# A minibinder against dual specificity protein phosphatase 23

An arginine on a surface loop is the most distinctive residue of this site on dual specificity protein phosphatase 23. Its side chain offers a partner both a positively charged tip and a long stem to pack against. The binder studied here is a 94-residue miniprotein. All structures and binding effects are computed rather than measured, and they may be mistaken.

Target sequence: MASAMPANFSWVVPDRLAGLAMPRLPAHYRFMYEQGIRHLVSLTERSPPYHDTCPGIQVHRVRIADFCPPAPEQIQHFLQIVEDANTKGEAVAVHCMLGYGRTGTMLACYLVKTQKITGVDAIHEIRRLRPGAI

Starting binder: QRASFYLGPNPTAEQVRRRIELLREALRRGRPRLTAEELDEVASAAGIMLYIYPDAAPDSDLGPGFYEMELPAGELFSVERVIAALEKVLKELQ

In silico complex, binder last:
């Protein structure tokens, strides 16, 4: 079965943390699995389609309402998911609908907390890595 | 089955017409019934991000540039259904 890169996929932290648009085909999950991704953090109200075709990827539902920033508790939950996965040598991907707004914001929060940089610097870095983000 | 599709942040009538033309050309060249992956390839080539939900899904959190459509039950799909959905969008833009 062929794999295919999901839309708007890119690594923010190589081999550890990636962002993407909502996966829409089984081939997208095969691609993520091949990249070492074992965790998909889903920020959307609707569950990503076909996620059950790849049971090797655990889906974590961290729903953020459209046009809302993540709550502090959601940020902390996301950070814990990434830390736990990376400790096991597993990568994490995070998505919203297009991979620009909510995904970009959550990725920036991760950079602020883990790299001890300002929010402005984190936003600039995310936009550099993911054109159109935030 | 439910589906949604994305046409970009501010689709114009001209852009939607071009997408319809691309889909009609693909329909003429291709098979009448496509798998989800095959339909996605055709839609993507026409600049359409298509989401097909094989199981019932909760309400969508659609935003600007996203649209809903219905697809028949089953594993095989027709480009004609996507064309019809875009024709509805085109009518709303004109």
């Amino acid at each position: 079965m062929a794999s295919a890169m999901p839309a708007n996929f890119s690594w923010v932290v190589p081999d550890r943390l990636a962002g993407l648009a909502m996966p829409r085909l089984p081939a997208h999950y095969r691609f993520m699995y091949e990249q070492g991704i074992r965790h998909l953090v889903s920020l959307t109200e609707r569950s990503p389609p076909y996620h059950d075709t790849c049971p090797g990827i655990q889906v974590h539902r961290v729903r953020i309402a459209d046009f809302c920033p993540p709550a502090p508790e959601q940020i902390q939950h996301f950070l814990q998911i990434v830390e736990d996965a990376n400790t096991k040598g597993e990568a994490v991907a995070v998505h919203c609908m297009l991979g620009y707004g909510r995904t970009g914001t959550m990725l920036a929060c991760y950079l602020v907390k883990t790299q001890k940089i300002t929010g402005v610097d984190a936003i600039h870095e995310i936009r550099r890595l993911r054109p159109g983000a935030i | 089955q439910r589906a949604s599709f994305y046409l970009g942040p501010n689709p114009t009538a001209e852009q939607v017409r071009r997408r319809i033309e691309l889909l009609r050309e693909a329909l003429r060249r291709g098979r009448p019934r496509l798998t989800a992956e095959e339909l996605d390839e055709v839609a993507s080539a026409a600049g359409i991000m298509l989401y097909i939900y094989p199981d019932a899904a909760p309400d969508s959190d659609l935003g600007p540039g996203f649209y809903e459509m219905e697809l028949p039950a089953g594993e095989l799909f027709s480009v004609e259904r996507v064309i019809a959905a875009l024709e509805k969008v085109l009518k709303e833009l004109q």

That arginine is the target's Arg46. The site also includes Arg24 and the hydrophobic residues Met22, Leu25, Pro49, Tyr50, Met97 and Leu98, all in loops. Each variant is made from the best design so far, called the reference, and compared with it. Mutations always refer to the binder.

## 1. Y51P

The binder's Tyr51, in strand 2, packs against the target's Met22, Arg24 and Met97 and hydrogen-bonds to the Met97 backbone. With proline here, predicted binding is much weaker, and no reliable complex emerges. Proline lacks both the aromatic ring and the hydroxyl, and it probably disturbs the strand as well.

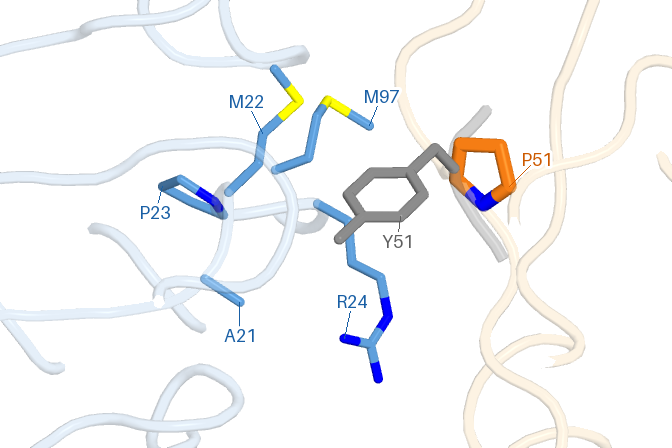
Y51P is laid onto the earlier pose near the target's Met22, Arg24 and Met97, with the old side chain in gray, the new one in orange and target residues in blue. Each close-up shows one of several predicted models, with close polar atoms joined by dashes; some don't hold up in repeat predictions, and the text doesn't count them.

## 2. L50R and A57I

Leu50, in binder strand 2, grazes the target's Arg24, while Ala57, in a loop, rests on the target's Arg46. Together the mutations make predicted binding much weaker and leave the pose uncertain. A new positive charge near Arg24 or a branched side chain crowding Arg46 could be responsible, but the effects cannot be separated.

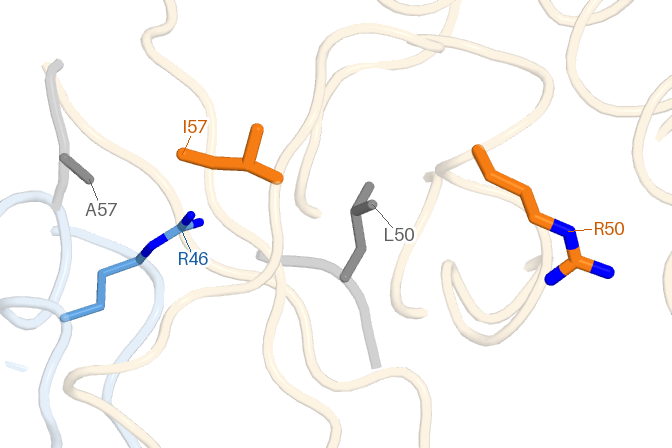
The variant with A57I and L50R is laid onto the earlier pose, with the target's Arg46 drawn.

## 3. A57E

The binder's Ala57, lying against the target's Arg46, now becomes glutamate. Predicted binding is stronger, and this variant becomes the reference. Glu57 hydrogen-bonds to Arg46 through its backbone, while the binder's Glu68 loses its salt bridge to that arginine. Glu57 forms no salt bridge itself, so the gain may come from a better-seated loop and a generally favorable charge.

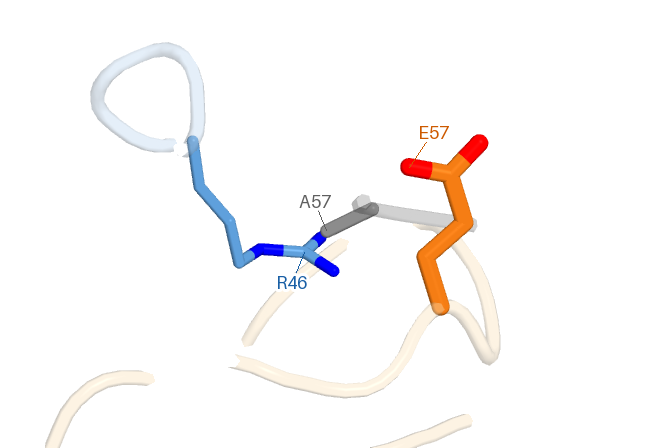
A57E is shown beside the target's Arg46.

## 4. Y6L

Tyr6, in binder strand 1, packs on the target's Leu98. Leucine in its place gives much weaker predicted binding, with no dependable pose. Hydrophobic character alone seems insufficient, perhaps because the position needs the reach and flat face of tyrosine.

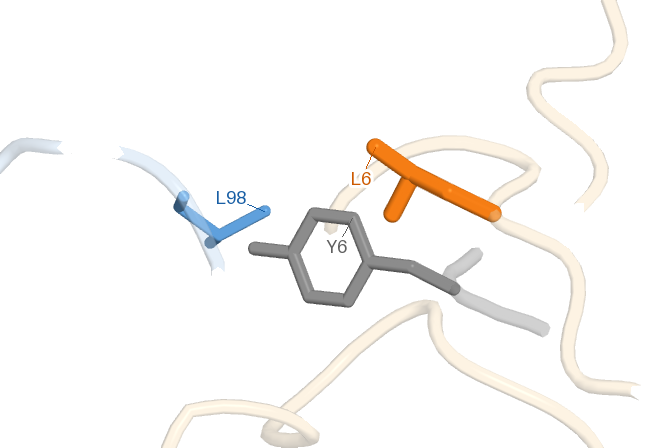
Y6L is shown with the target's Leu98.

## 5. E37D

In helix 2, the binder's Glu37 lies against the target's Leu25 and forms a salt bridge with its Arg30. Shortening it to aspartate makes predicted binding much weaker, and the binder cannot be placed with confidence. The charge is unchanged, so the cause may be aspartate's poorer fit in a helix, though the contacts do not settle this.

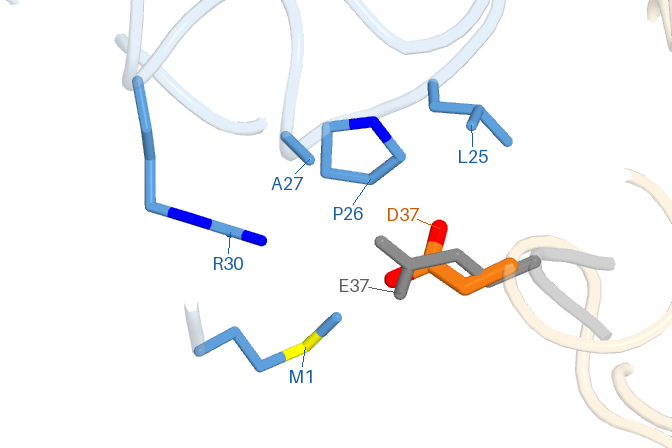
E37D is shown near the target's Leu25, Pro26, Ala27 and Arg30.

## 6. D40S

Asp40, on the same binder helix, forms a salt bridge with the target's Arg24 and packs on its Leu25. Predicted binding becomes much weaker with serine, and the model finds no convincing arrangement. A small neutral side chain cannot balance the arginine's charge, which is the likely reason.

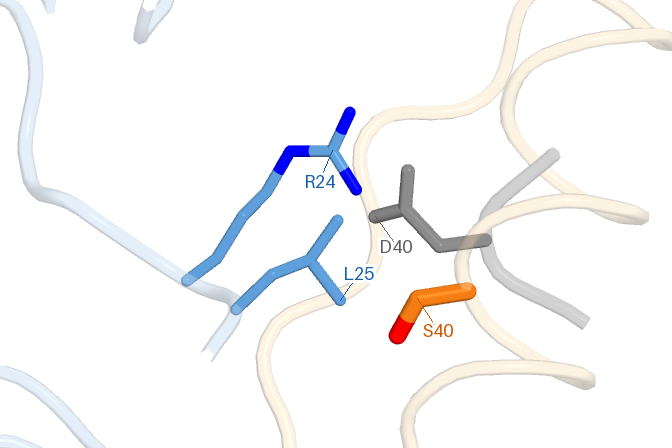
D40S is shown with the target's Arg24 and Leu25.

## 7. Y51P with Glu57 present

Proline again replaces the binder's Tyr51, which still contacts the target's Met22, Arg24 and Met97 and bonds to the Met97 backbone. Once more, predicted binding is much weaker and the pose unresolved. Glu57 apparently cannot make up for the missing ring or a distorted strand.

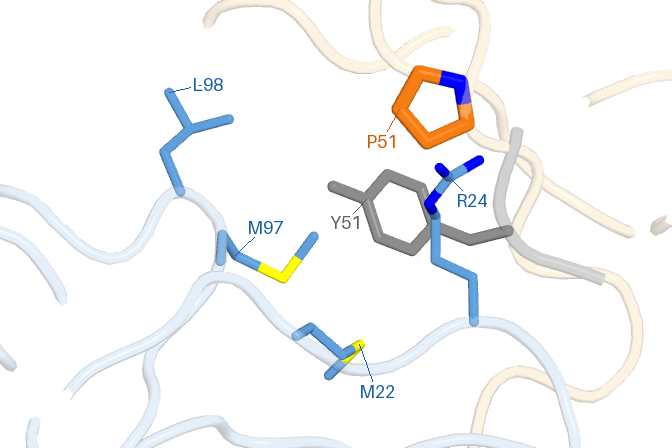
Y51P is laid onto the earlier pose among the target's Met22, Arg24, Met97 and Leu98.

## 8. Y6H

Histidine takes the place of the binder's Tyr6, which rests on the target's Leu98. The result is much weaker predicted binding, without a trustworthy complex. Histidine is aromatic but smaller and more polar. Taken with Y6L, this suggests that the position needs a large, mostly nonpolar ring.

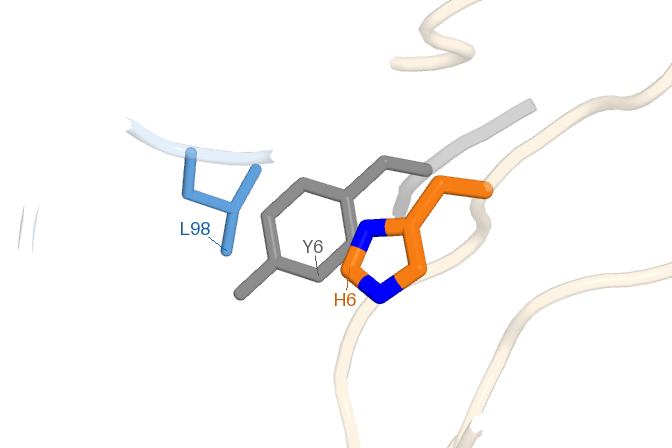
Y6H is shown next to the target's Leu98.

## 9. M49D and S60K

In the current reference, Met49 of binder strand 2 packs on the target's Leu98, and Ser60, in a loop, only brushes the target's Glu45. The pair yields much weaker predicted binding and no settled pose. Aspartate would put a charge against a hydrophobic residue, and lysine would add positive charge to the loop facing the target's Arg46. Either could be costly.

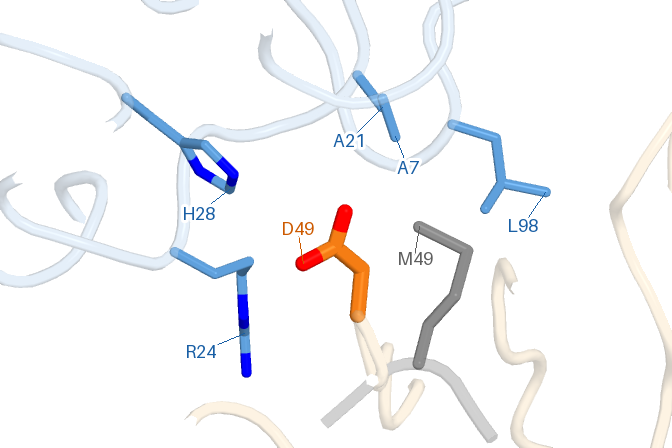
M49D is shown near the target's Ala7, Arg24, His28 and Leu98.

## 10. E37K and D59N

The binder's Glu37 contacts the target's Leu25 and pairs with its Arg30, while Asp59, in a binder loop, packs on Arg46. Predicted binding is essentially unchanged, and the reference stays.

Lys37 loses the salt bridge and scarcely reaches Leu25, while Asn59 keeps its packing. Elsewhere, the binder's Met49 gains contact with the target's Arg24, and Glu57 gains a hydrogen bond to its Ser47. The Arg30 bridge thus looks dispensable, at least in this combination. Lysine and glutamate both suit helices, which may explain why they fare better at position 37 than aspartate.

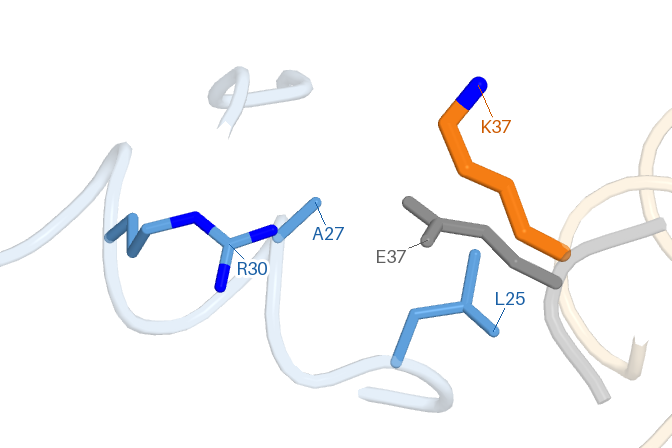
E37K is shown with the target's Leu25, Ala27 and Arg30.

## 11. M49E

The binder's Met49, in contact with the target's Leu98, is this time mutated alone. Glutamate leaves predicted binding much weaker and the binder's placement in doubt. Since it has nearly the length of methionine, the likelier problem is a charge in a nonpolar contact, even with the target's Arg24 nearby.

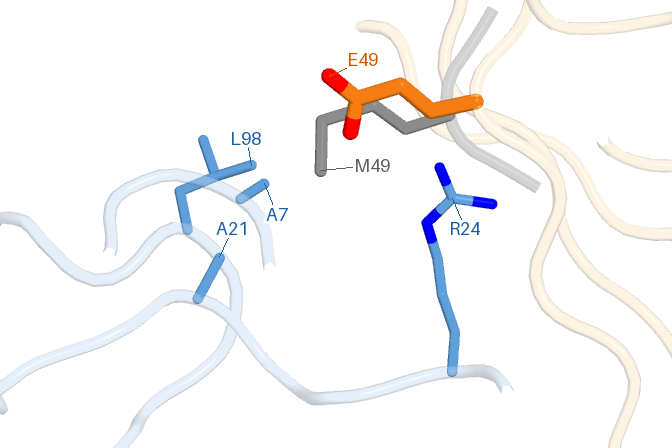
M49E is shown among the target's Ala7, Ala21, Arg24 and Leu98.

## 12. A36D

Ala36, in binder helix 2, makes only glancing contact with the target's Leu25 and Tyr50. Much weaker predicted binding follows the change to aspartate, and no clear complex forms in the model. These neighbors probably offer a carboxylate little in return for the water it would lose.

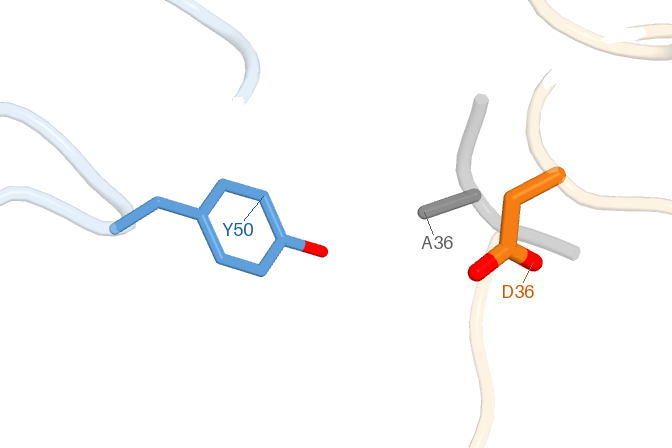
A36D is laid onto the earlier pose beside the target's Tyr50.

## 13. R31E and A36I

Arg31, in a binder loop, has no consistent contact with the target, and Ala36 just reaches the target's Leu25 and Tyr50. This variant has stronger predicted binding, and both mutations pass into the new reference.

Ile36 packs on Leu25 and Tyr50, while Glu31 makes no lasting contact. The binder's Glu68 regains its salt bridge to the target's Arg46. Meanwhile, Glu37 loses its contacts with Leu25 and Arg30, and Tyr51 loses its bond to the Met97 backbone. Filling a hydrophobic gap is a plausible explanation, but R31E also makes the binder more negative, and neither mutation is tested alone.

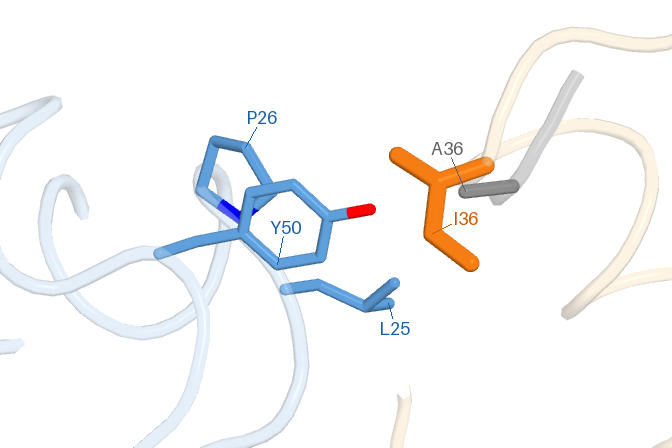
A36I is shown with the target's Leu25, Pro26 and Tyr50.

## 14. Y53W

Tyr53, in binder strand 2, packs against the target's Arg46 and Pro49. With tryptophan, predicted binding is much stronger, and the variant takes over as the reference.

Trp53 keeps both contacts and also reaches the target's Met22. New hydrogen bonds join the binder's Ser4 to Arg46, Ser44 to Arg24, and Tyr51 to the Met22 backbone, while a backbone bond from the binder's Leu50 to Arg24 disappears. The larger ring probably fills the space between the target's loops more completely and helps seat its neighbors.

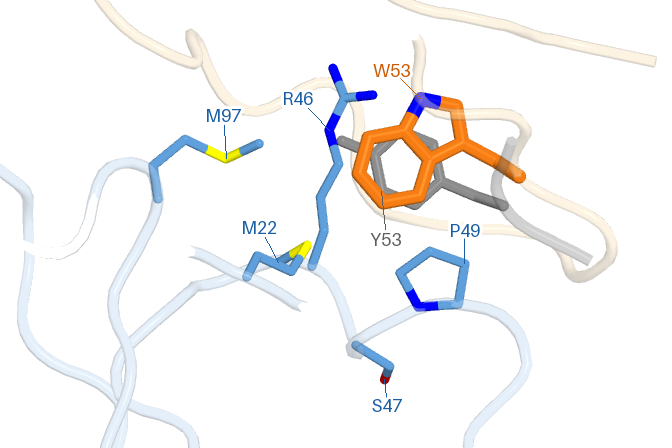
Y53W is shown among the target's Met22, Arg46, Ser47, Pro49 and Met97.

## 15. D40E and M49L

The binder's Asp40 forms a salt bridge with the target's Arg24 and packs on Arg24 and Leu25. Its Met49 now also lies against Arg24. Conservative as the mutations are, predicted binding is much weaker.

Glu40 keeps the bridge and the packing, but Leu49 only skims Arg24 and Leu98. The binder's Ser4 and Ser44 lose their hydrogen bonds to the arginines. Leu50 regains its backbone bond, and the binder's Arg2 is no longer close to the like charge of Arg46, yet these changes do not compensate. The longer acid may shift the helix, or branched leucine may fit less well than flexible methionine.

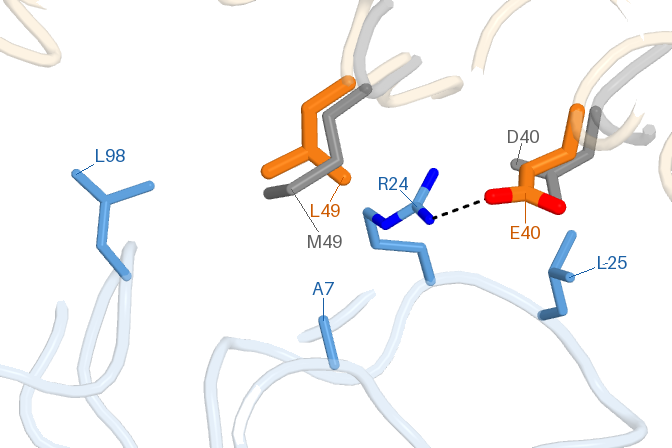
D40E and M49L are shown with the target's Ala7, Arg24, Leu25 and Leu98.

## 16. E68I

Glu68, in binder strand 3, forms a salt bridge with the target's Arg46. Replacing it with isoleucine makes predicted binding much weaker.

Ile68 finds no stable partner on the target. The binder's Ser4 loses its bond to Arg46 and its Pro54 leaves the target's Pro49, although Glu57 gains a backbone bond to Arg46 and Arg2 moves away from it. Variant 3 improved while losing the same bridge, but it kept Glu68 and added another acid. Negative charge near Arg46 may therefore matter more than one particular pairing.

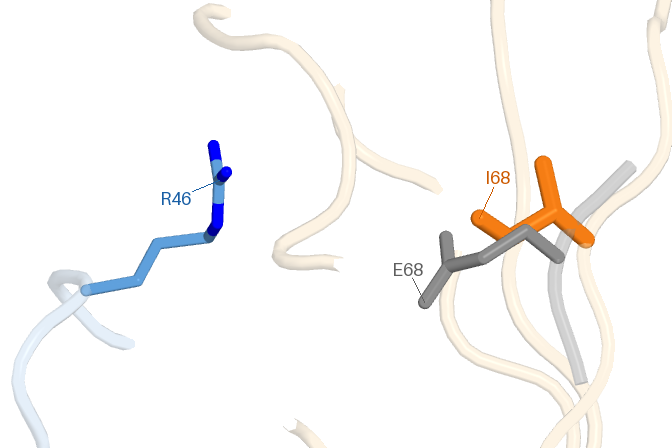
E68I is shown beside the target's Arg46.

## 17. L62H

Leu62, in a binder loop, packs on the target's Arg46 and Met97. Predicted binding turns much weaker with histidine. His62 retains only slight contact with Met97. The binder's Tyr51 loses its bond to the Met22 backbone and its packing on Pro49, and Glu57 loses its bond to the Ser47 backbone. Leucine seems to act as a nonpolar wedge that supports the surrounding contacts.

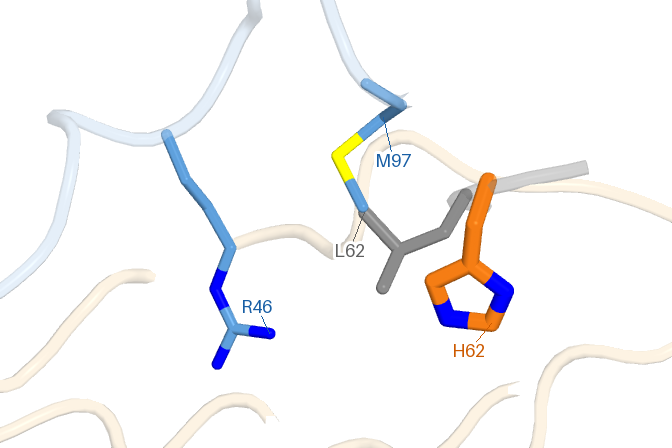
L62H is shown with the target's Arg46 and Met97.

## 18. P64E

Pro64, in a binder loop, lightly touches the target's Phe67. With glutamate, predicted binding stays about the same, and the mutation is not carried forward. Glu64 has no persistent target contact, which suggests a peripheral position where a charge can remain in water.

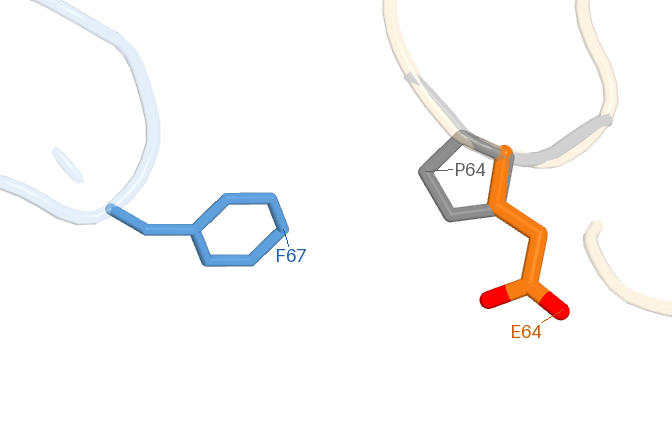
P64E is shown near the target's Phe67.

## What the target wants from a binder

The best design is variant 14, which carries R31E, A36I, Y53W and A57E. Its modelled interface is confident, and its predicted binding is much stronger than that of the starting binder.

Final binder: QRASFYLGPNPTAEQVRRRIELLREALRRGEPRLTIEELDEVASAAGIMLYIWPDAEPDSDLGPGFYEMELPAGELFSVERVIAALEKVLKELQ

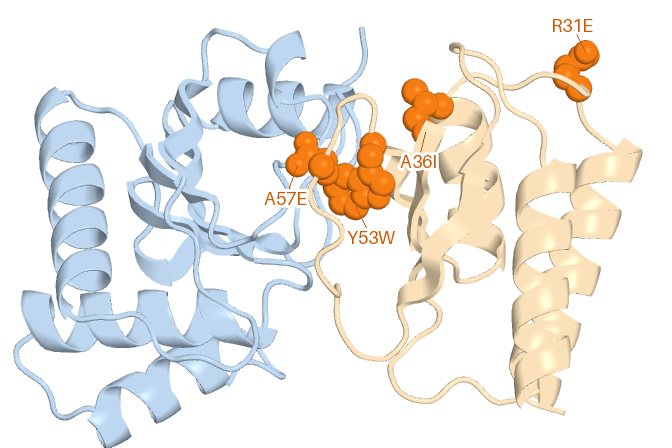
The final complex is shown with the target in pale blue, the binder in pale orange and the side chains that differ from the start as orange spheres.

The predictions favor large aromatic residues at the center of the binder's interface: Trp53 against the target's Met22, Arg46 and Pro49, Tyr51 against Met22, Arg24, Pro49 and Met97, and Tyr6 against Leu98. Around these they favor nonpolar side chains, with Leu62 on Arg46 and Met97, Met49 by Arg24, and probably Ile36 on Leu25. The binder's Phe66 also covers Met97 and Leu98, though it is never varied.

They also favor acids near the target's arginines, with Asp40 at Arg24 and with Glu57 and Glu68 at Arg46, accompanied by hydrogen bonds from the binder's Ser44 and Ser4. Positions 59 and 64 appear more tolerant, and the salt bridge from position 37 seems optional.

The changes predicted to weaken binding, and so to avoid, are proline at 51, smaller side chains at 6, acids at 36 or 49, aspartate at 37, histidine at 62, and removal of the charge at 40 or 68. Even the mild pairing of D40E with M49L is unfavorable in the model, so shape appears to count alongside charge and hydrophobicity.